Shaping a Minibinder for a Response Regulator Receiver Domain

Let us begin with a methionine, a flexible, sulfur-bearing side chain that sits in a helix among leucines, an isoleucine and a glutamate. It belongs to our target, a response regulator receiver domain-containing protein from Alphaproteobacteria.

Here is the target: MTNILIIDDEPLICEMLDLLLSAEGYDVVTAMDGREGVSKFSDRHIDVVVTDIIMPEGDGLEVIQEIKDRNPHVKIIAISGGSRIGHVNLLEMASKLGAIKVFSKPLDHAELLKAIKECVNQMQGSNVIKLR

And here is our starting design, a helical minibinder of 70 residues: MRRRRRRRRAEARKRLFMIALIAKMEARIEELEAELAQAGGGDEEAEDLAEQIRQFRMQIEELRELLAQQ

Modelled complex:
């Protein structure tokens, strides 16, 4: 079962993403800020991280860096919303720090699901070799 | 038989959850609109509030489409 960590300071967004991803059969964990997100990432197995990069308590780019430092193989999807200026630069920096996909809010559900499925397929490629 | 009833209950709870989520987002928009009215228009804070309102409105529309597909 694929474990997904969602990091977003807006509780309604976390609820929406939990609903959508759980409906697809993923196990979902949510965090309301970067500190909580890194803690939950460290305490359990996480395959995919979906994180907002604009968060008041901690820089979402810093979260990406910390998570990649702990596990360079984790797949990270970055989302940006709420910033009018610098939105494009923040997404570009997230990609340079190792996010494999970046999105603007509001999220297109099909595009997010497609990106998560691509992450899972990349993981299964590695695991299938060992399980055969 | 029990599996079909369980699935139907789970689907009904999911639909109710989406309806409740829409209502929560609508309440959040009302709060943001009140803040926007107090911010005095035309500055950076007002633009951030307006963008948040637009974002929630688009999320509500998407949830409503999901409900209509079911």
């Amino acid at each position: 079962m694929t474990n997904i960590l969602i990091i977003d300071d807006e509780p309604l967004i976390c609820e929406m993403l939990d609903l959508l991803l759980s409906a697809e059969g993923y196990d979902v964990v949510t965090a309301m800020d970067g500190r909580e997100g890194v803690s939950k990432f460290s305490d359990r197995h996480i395959d995919v991280v979906v994180t907002d990069i604009i968060m008041p308590e901690g820089d979402g780019l810093e979260v990406i860096q910390e998570i990649k430092d702990r596990n360079p193989h984790v797949k990270i999807i970055a989302i940006s919303g709420g910033s009018r200026i610098g939105h494009v630069n923040l997404l570009e920096m997230a990609s340079k720090l190792g996010a494999i996909k970046v999105f603007s809010k509001p999220l297109d559900h099909a595009e997010l699901l497609k990106a998560i499925k691509e992450c899972v397929n990349q993981m299964q490629g590695s695991n299938v070799i060992k399980l055969r | 038989m029990r599996r079909r009833r369980r699935r139907r209950r789970a689907e009904a709870r999911k639909r109710l959850f989406m309806i409740a989520l829409i209502a929560k987002m609508e309440a959040r928009i009302e709060e943001l609109e009140a803040e926007l009215a107090q911010a005095g228009g035309g500055d950076e804070e007002a633009e951030d509030l307006a963008e948040q309102i637009r974002q929630f409105r688009m999320q509500i529309e998407e949830l409503r489409e999901l409900l209509a597909q079911q």

Every structure and every effect on binding I describe is computed, with none measured at the bench. The starting design has no dependable predicted position on the target, and each candidate is made from the best design so far and compared with it.

1. We start with Glu51→Gln, in the binder's second helix, and the predicted verdict is that it is inconsequential. The mutation removes a negative charge while keeping nearly the same shape. The binder finds no reliable placement before or after, so we have no contacts to interpret, and we keep the starting design.

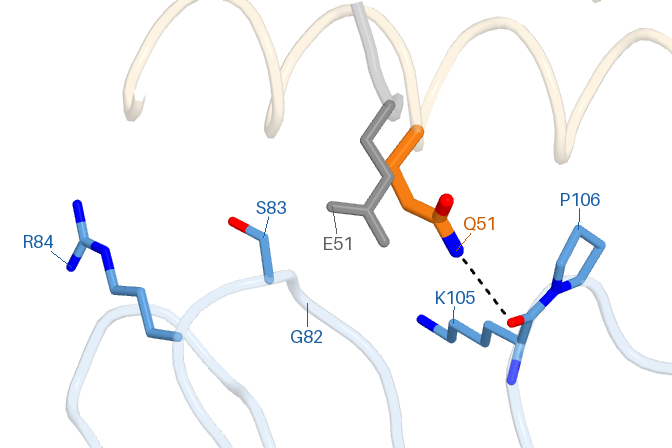
Glu51→Gln is shown with the old side chain in gray, the new one in orange, and target Gly82, Ser83, Arg84, Lys105 and Pro106 in blue. Only one of the repeated predictions is pictured each time, with dashes for its possible hydrogen bonds; the description keeps to bonds found in a majority of the models.

2. When Glu51→Lys and Phe56→Leu are introduced into the second helix, predicted binding declines. One reverses a charge, and the other trades an aromatic ring for a smaller, branched side chain. With the binder's position still uncertain, contacts cannot explain the decline. We keep neither mutation.

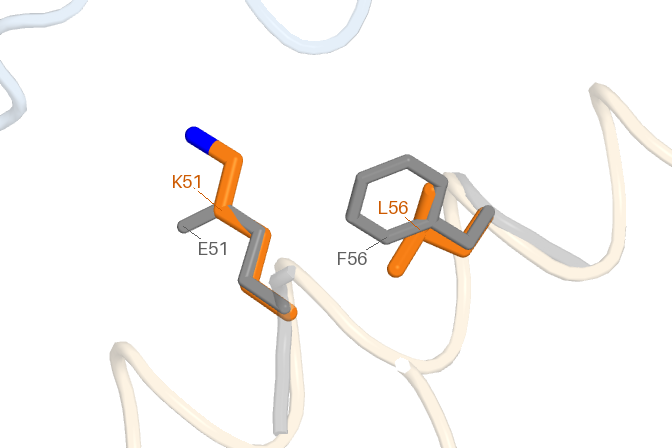
Glu51→Lys and Phe56→Leu are shown with the old binder laid onto the new pose and no target residue close enough to draw.

3. The variant with Phe56→Asn and Met58→Leu shows poorer predicted binding. The second helix gives up a large hydrophobic ring and a flexible chain, and there is still no trustworthy complex. This candidate and the previous one both remove Phe56, which hints that the ring is useful, but neither isolates it. The starting design stays.

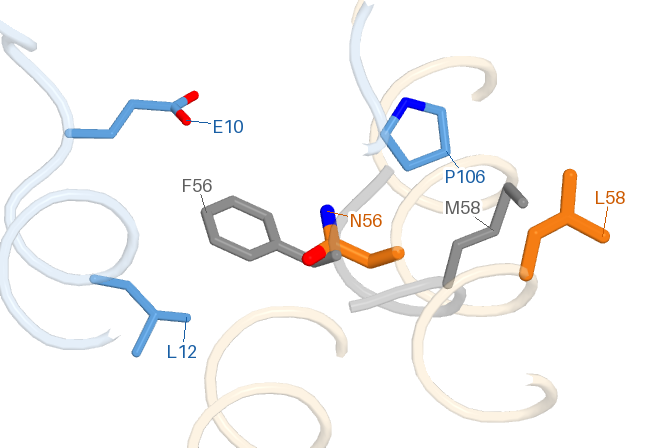
Phe56→Asn and Met58→Leu appear with target Glu10, Leu12 and Pro106.

4. What Glu51→Arg and Glu62→Thr do to predicted binding is strengthen it, and the binder now takes up a well-defined position. On its second helix, Arg51 lies against target Gly81 and Gly82 and hydrogen bonds to the Gly81 backbone, while Thr62 rests on the target's Met16, our opening methionine. Glycines leave their backbone accessible to a long donor like arginine, and threonine offers methionine a methyl group. Either mutation could be responsible, and both go forward.

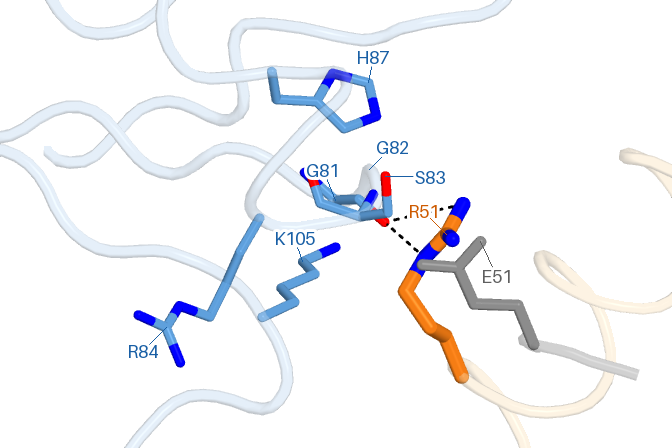
Glu51→Arg appears with target Gly81, Gly82, Ser83, Arg84, His87 and Lys105.

5. In the presence of Gln55→Phe and Gln59→Ile, both in the second helix, modelled binding appears greatly diminished. Binder Gln55 had touched target Ile13, Pro106 and Leu107, with a hydrogen bond to the Leu107 backbone, while binder Gln59 had met target Met16 and His109. Now the complex is no longer well defined. Phenylalanine cannot supply that hydrogen bond, which may be part of the reason. We discard the pair.

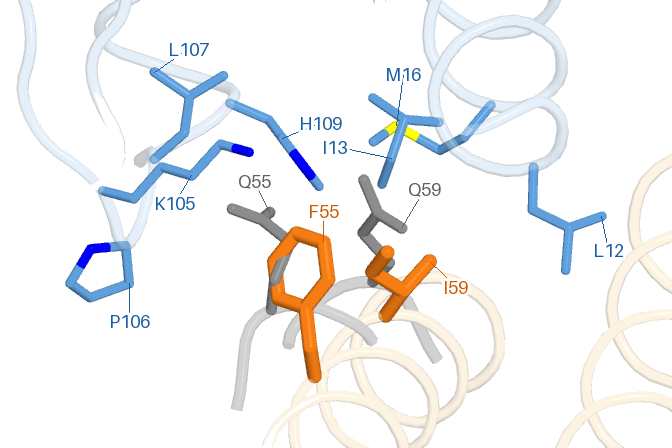
Gln55→Phe and Gln59→Ile are drawn with target residues including Ile13, Met16, Pro106, Leu107 and His109.

6. In silico, the affinity of the Arg28→Leu and Gln59→Arg variant falls far below that of the best design so far. Arg28, on the binder's first helix, had formed a salt bridge with target Glu10 and leaned on target Leu12. Leucine cannot pair with that charge, and the new arginine brings bulk and charge to a position that faced target Met16 and His109. Either change might explain why the binder loses its clear placement, and neither is kept.

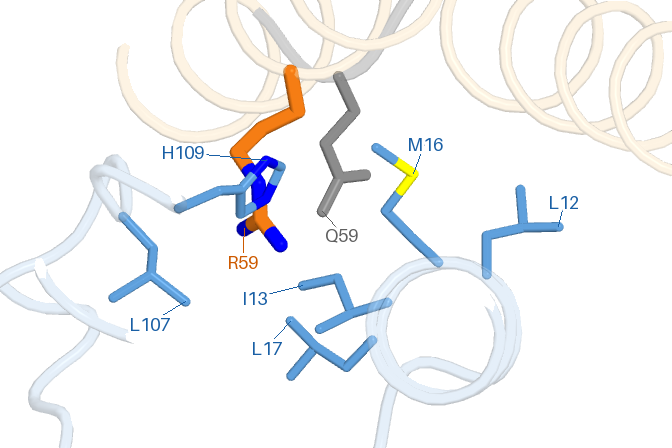
Gln59→Arg is shown with the variant laid onto the earlier design's pose, among target residues including Ile13, Met16 and His109.

7. For Lys24→Arg with Gln55→Ile, the predicted verdict is strongly detrimental. Lys24, on the binder's first helix, had lain against target Leu12 and paired with target Glu15. Afterward, the binder cannot be placed reliably. Arginine preserves the charge, whereas isoleucine gives up glutamine's hydrogen bond to target Leu107, so I suspect position 55, though this pair cannot prove it. Both are dropped.

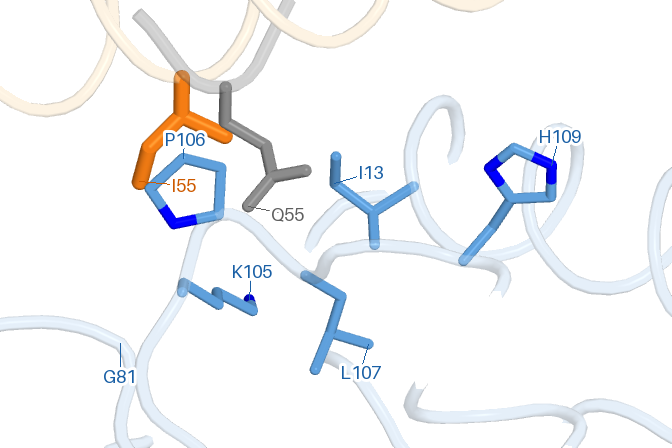
Gln55→Ile appears with target Ile13, Gly81, Lys105, Pro106, Leu107 and His109.

8. When Gln59→Met is introduced alone, predicted binding improves greatly. Where glutamine touched target Met16 and His109, methionine settles against target Ile13 and Met16. Elsewhere on the second helix, binder Glu44 gains contact with target Arg84. A pliable, nonpolar chain plausibly suits those two hydrophobic neighbors, although that need not be the only way to fill the position. This becomes the best design so far.

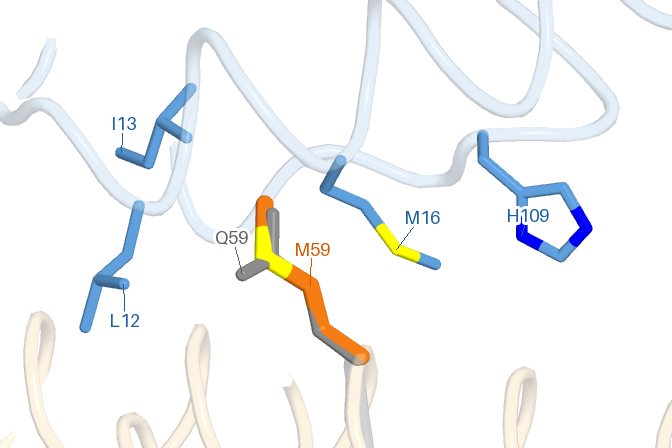
Gln59→Met is drawn with target Leu12, Ile13, Met16 and His109.

9. The Leu21→His variant shows much poorer predicted binding. In the binder's first helix, leucine had rested on target Glu15 and Met16. Histidine touches target Leu12 and hydrogen bonds to Glu15, but leaves Met16. The binder also loses the salt bridges made by its Lys24 and Arg28, and its Lys14 parts from target Leu19. The new hydrogen bond seems poor compensation, and we keep leucine.

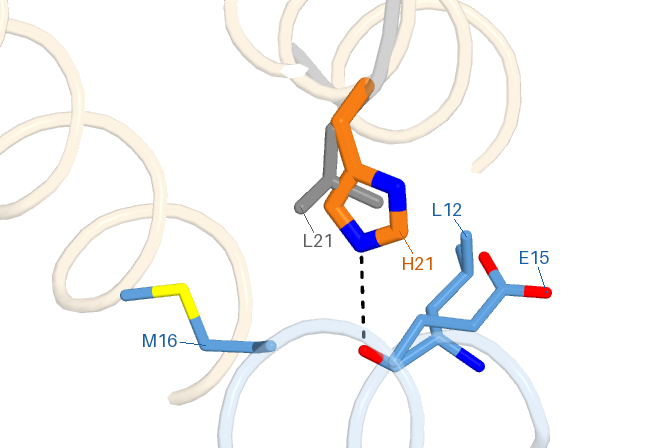
Leu21→His appears with target Leu12, Glu15 and Met16.

10. What Phe17→Leu and Gln55→Val do to computed binding is weaken it severely. Position 17, in the first helix, still touches target Leu19, although binder Lys14 no longer does. Valine merely grazes target Ile13 and Lys105, giving up glutamine's contact with target Pro106 and its bond to Leu107. The larger visible loss is at position 55, but both mutations may contribute. Neither goes forward.

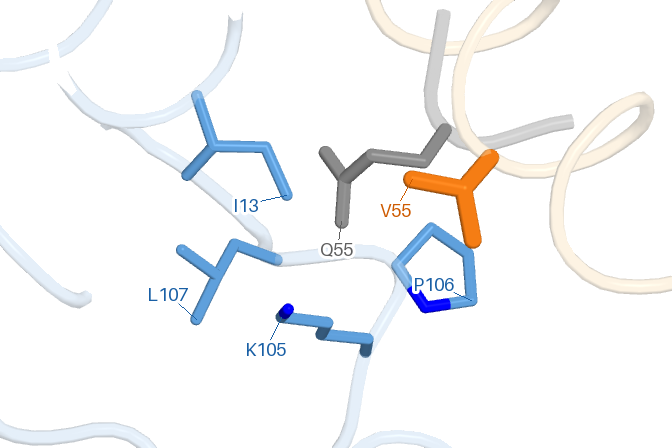
Gln55→Val is drawn with target Ile13, Lys105, Pro106 and Leu107.

11. In the presence of Phe17→Leu alone, predicted binding appears diminished. Leucine still reaches target Leu19, but binder Lys14 loses that same partner and binder Glu44 loses target Arg84. The broader ring probably covers Leu19 better, and Phe17 stays. Notice that this decline is milder than the previous one, which suggests that valine at position 55 carries its own cost.

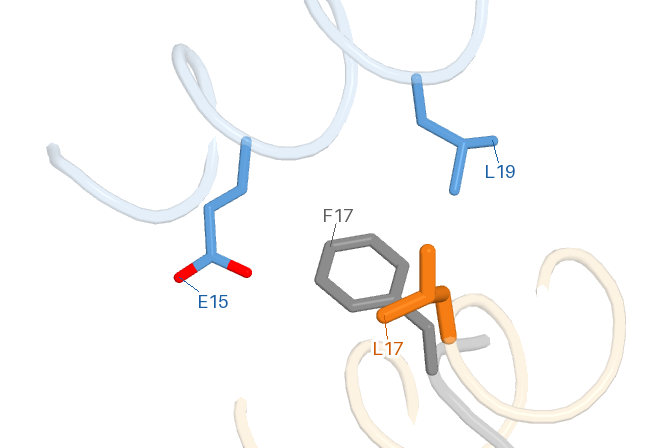
Phe17→Leu appears with target Glu15 and Leu19.

12. With Arg51→Lys and Gln55→Ala, computed affinity drops steeply. In the best design so far, Arg51 hydrogen bonds to the target's Gly81 backbone and Ser83, and lies along its Lys105 and Pro106. Lysine only brushes those last two, and alanine scarcely reaches target Pro106. Both positions lose their hydrogen bonds to the target's loops, and keeping a positive charge apparently does not make up for that. We set the pair aside.

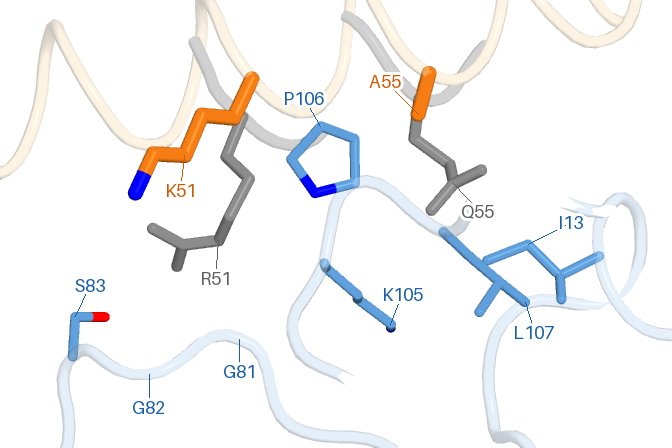
Arg51→Lys and Gln55→Ala are shown with target residues including Gly81, Ser83, Lys105, Pro106 and Leu107.

13. On Arg28→Glu, the computed verdict is detrimental. The side chain still leans on target Leu12, but the salt bridge with target Glu10 gives way to two negative charges close together. Binder Glu44 also slips off target Arg84. Since the local packing survives, the switch from attraction to repulsion is the likely cause. Arg28 remains.

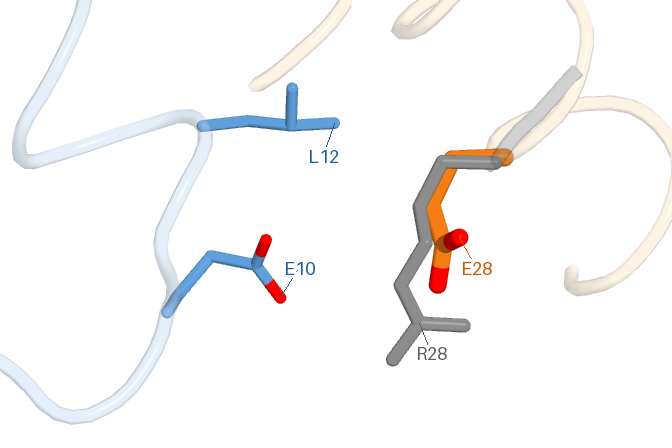
Arg28→Glu is drawn with target Glu10 and Leu12.

14. When Leu21→Met goes into the best design so far, modelled binding declines. Both side chains sit against target Glu15 and Met16, so the contacts do not explain the difference. Perhaps the branched leucine fits more snugly, or has less freedom to lose on binding. We stay with leucine.

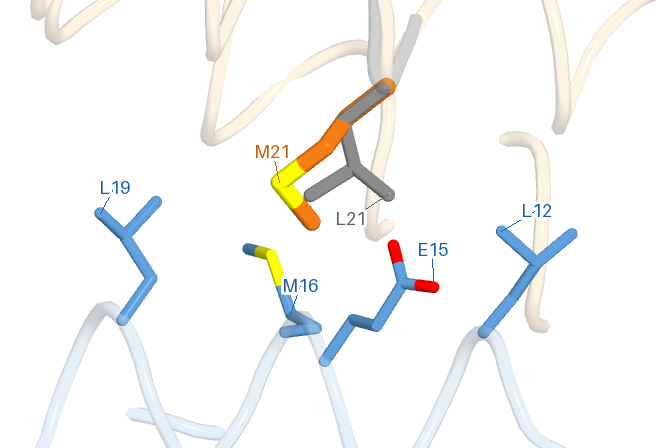
Leu21→Met appears with target Leu12, Glu15, Met16 and Leu19.

15. The variant with Glu44→Met and Leu63→Ala, both in the second helix, shows poorer computed binding. Glutamate had touched the target's positively charged Arg84, whereas methionine just skims its Ser83. Alanine still meets target Met16, with less surface to offer. Meanwhile binder Met25 loses target Met16, and binder Lys14 loses target Leu19. Lost charge attraction and thinner packing are both plausible causes, and neither mutation is retained.

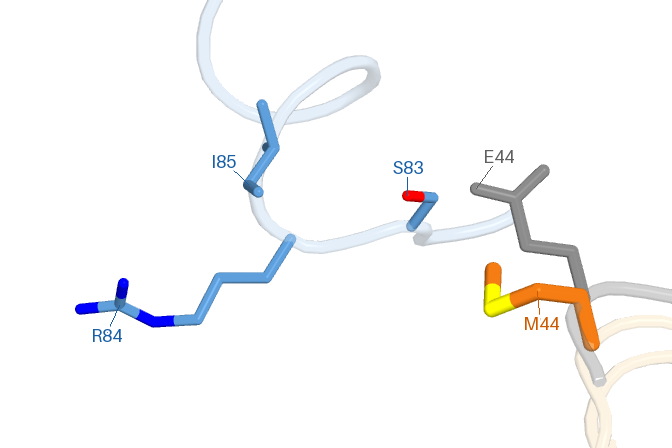
Glu44→Met is shown with target Ser83, Arg84 and Ile85.

16. What Gln55→Asn does to predicted binding is weaken it. Asparagine carries the same amide on a chain one carbon shorter, and it keeps the hydrogen bond to the target's Leu107 backbone. Its packing, however, shifts from target Pro106 and Leu107 to Lys105 and Pro106, and binder Glu44 leaves target Arg84. I infer that reach matters here along with hydrogen bonding. Gln55 stays.

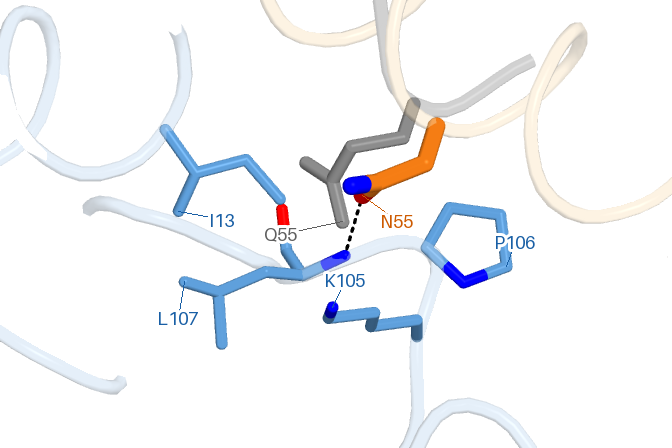
Gln55→Asn appears with target Ile13, Lys105, Pro106 and Leu107.

17. In the presence of Glu30→Ala and Met59→Asp, predicted binding appears enhanced. Position 30, in the first helix, has no lasting contact with the target either way, though alanine may stabilize the helix. Aspartate gives up target Ile13, keeps Met16, and touches and hydrogen bonds to His109. Position 59 thus seems to lie at a border where either hydrophobic packing or a well-placed polar partner can serve. We cannot divide the credit, and both mutations go forward.

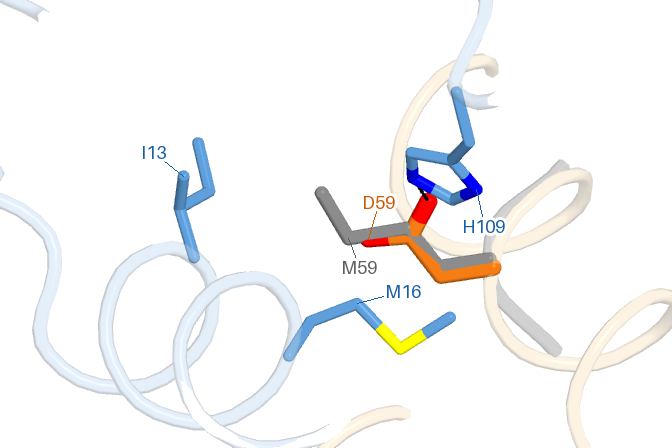
Met59→Asp is drawn with target Ile13, Met16 and His109.

18. In silico, the affinity of the Leu21→His and Leu66→Met variant declines. Histidine keeps leucine's target partners, Glu15 and Met16, adds Leu12 and Leu19, and hydrogen bonds to Glu15 and the Leu12 backbone. On the second helix, Met66 rests on target Leu20, which leucine hardly reached, while binder Thr62 gains target His109 and binder Leu63 gains target Leu19. However, binder Met25 loses target Leu12 and Met16, and binder Lys14 loses target Leu19. Those losses may outweigh the gains, and we keep neither mutation.

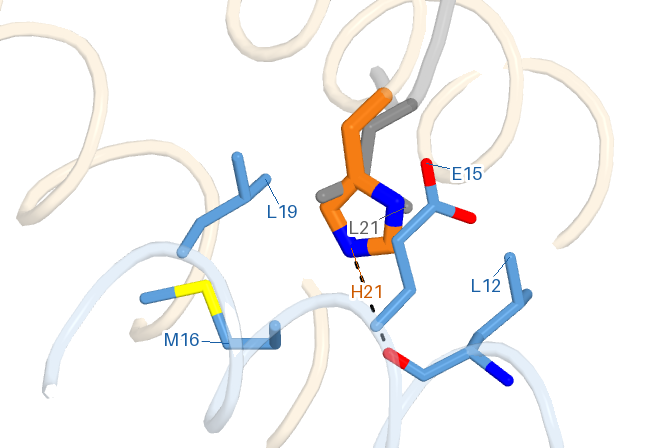
Leu21→His is shown with target Leu12, Glu15, Met16 and Leu19.

The best design overall is therefore candidate 17. Relative to the start it carries Glu30→Ala, Glu51→Arg, Gln59→Asp and Glu62→Thr, and it is predicted to bind far better, through a confidently modelled interface.

Here is its sequence: MRRRRRRRRAEARKRLFMIALIAKMEARIAELEAELAQAGGGDEEAEDLARQIRQFRMDIETLRELLAQQ

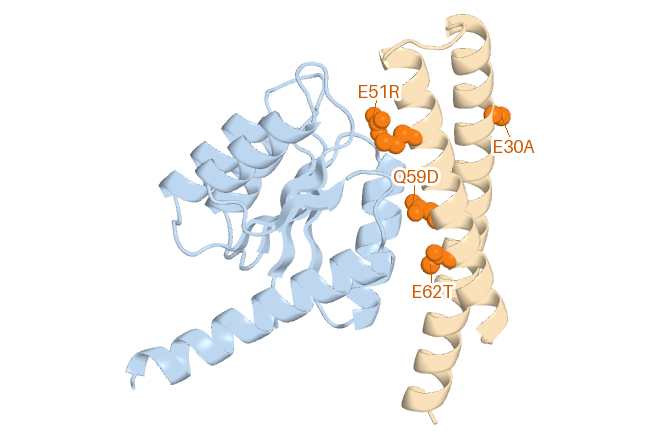
The whole final complex is shown with the target in pale blue, the binder in pale orange, and the side chains that differ from the start as orange spheres.

So what does this target want? First, the predictions favor hydrophobic cover for its Leu12, Met16 and Leu19. The binder supplies that with Phe17, Met18, Leu21, Met25, Phe56 and Leu63, helped by Thr62. Shape appears to matter, since phenylalanine is preferred to leucine at position 17, and leucine to methionine or histidine at 21. Beside that patch, the favored design has positive side chains, with Arg28 facing target Glu10 and Lys24 facing target Glu15.

Second, the predictions favor long polar side chains that reach the backbone of the target's loops: arginine at binder position 51 for target Gly81, and glutamine at 55 for target Leu107. The case for glutamine is firmer, because the arginine is only ever added or removed alongside another mutation. Binder position 59 allows a choice between methionine toward target Ile13 and aspartate toward target His109, with aspartate ahead when accompanied by binder Ala30.

Finally, the predictions argue against placing a negative charge beside target Glu10, shortening binder Gln55 or making it nonpolar, and adding hydrogen bonds at the expense of packing around the residue we began with, the target's Met16.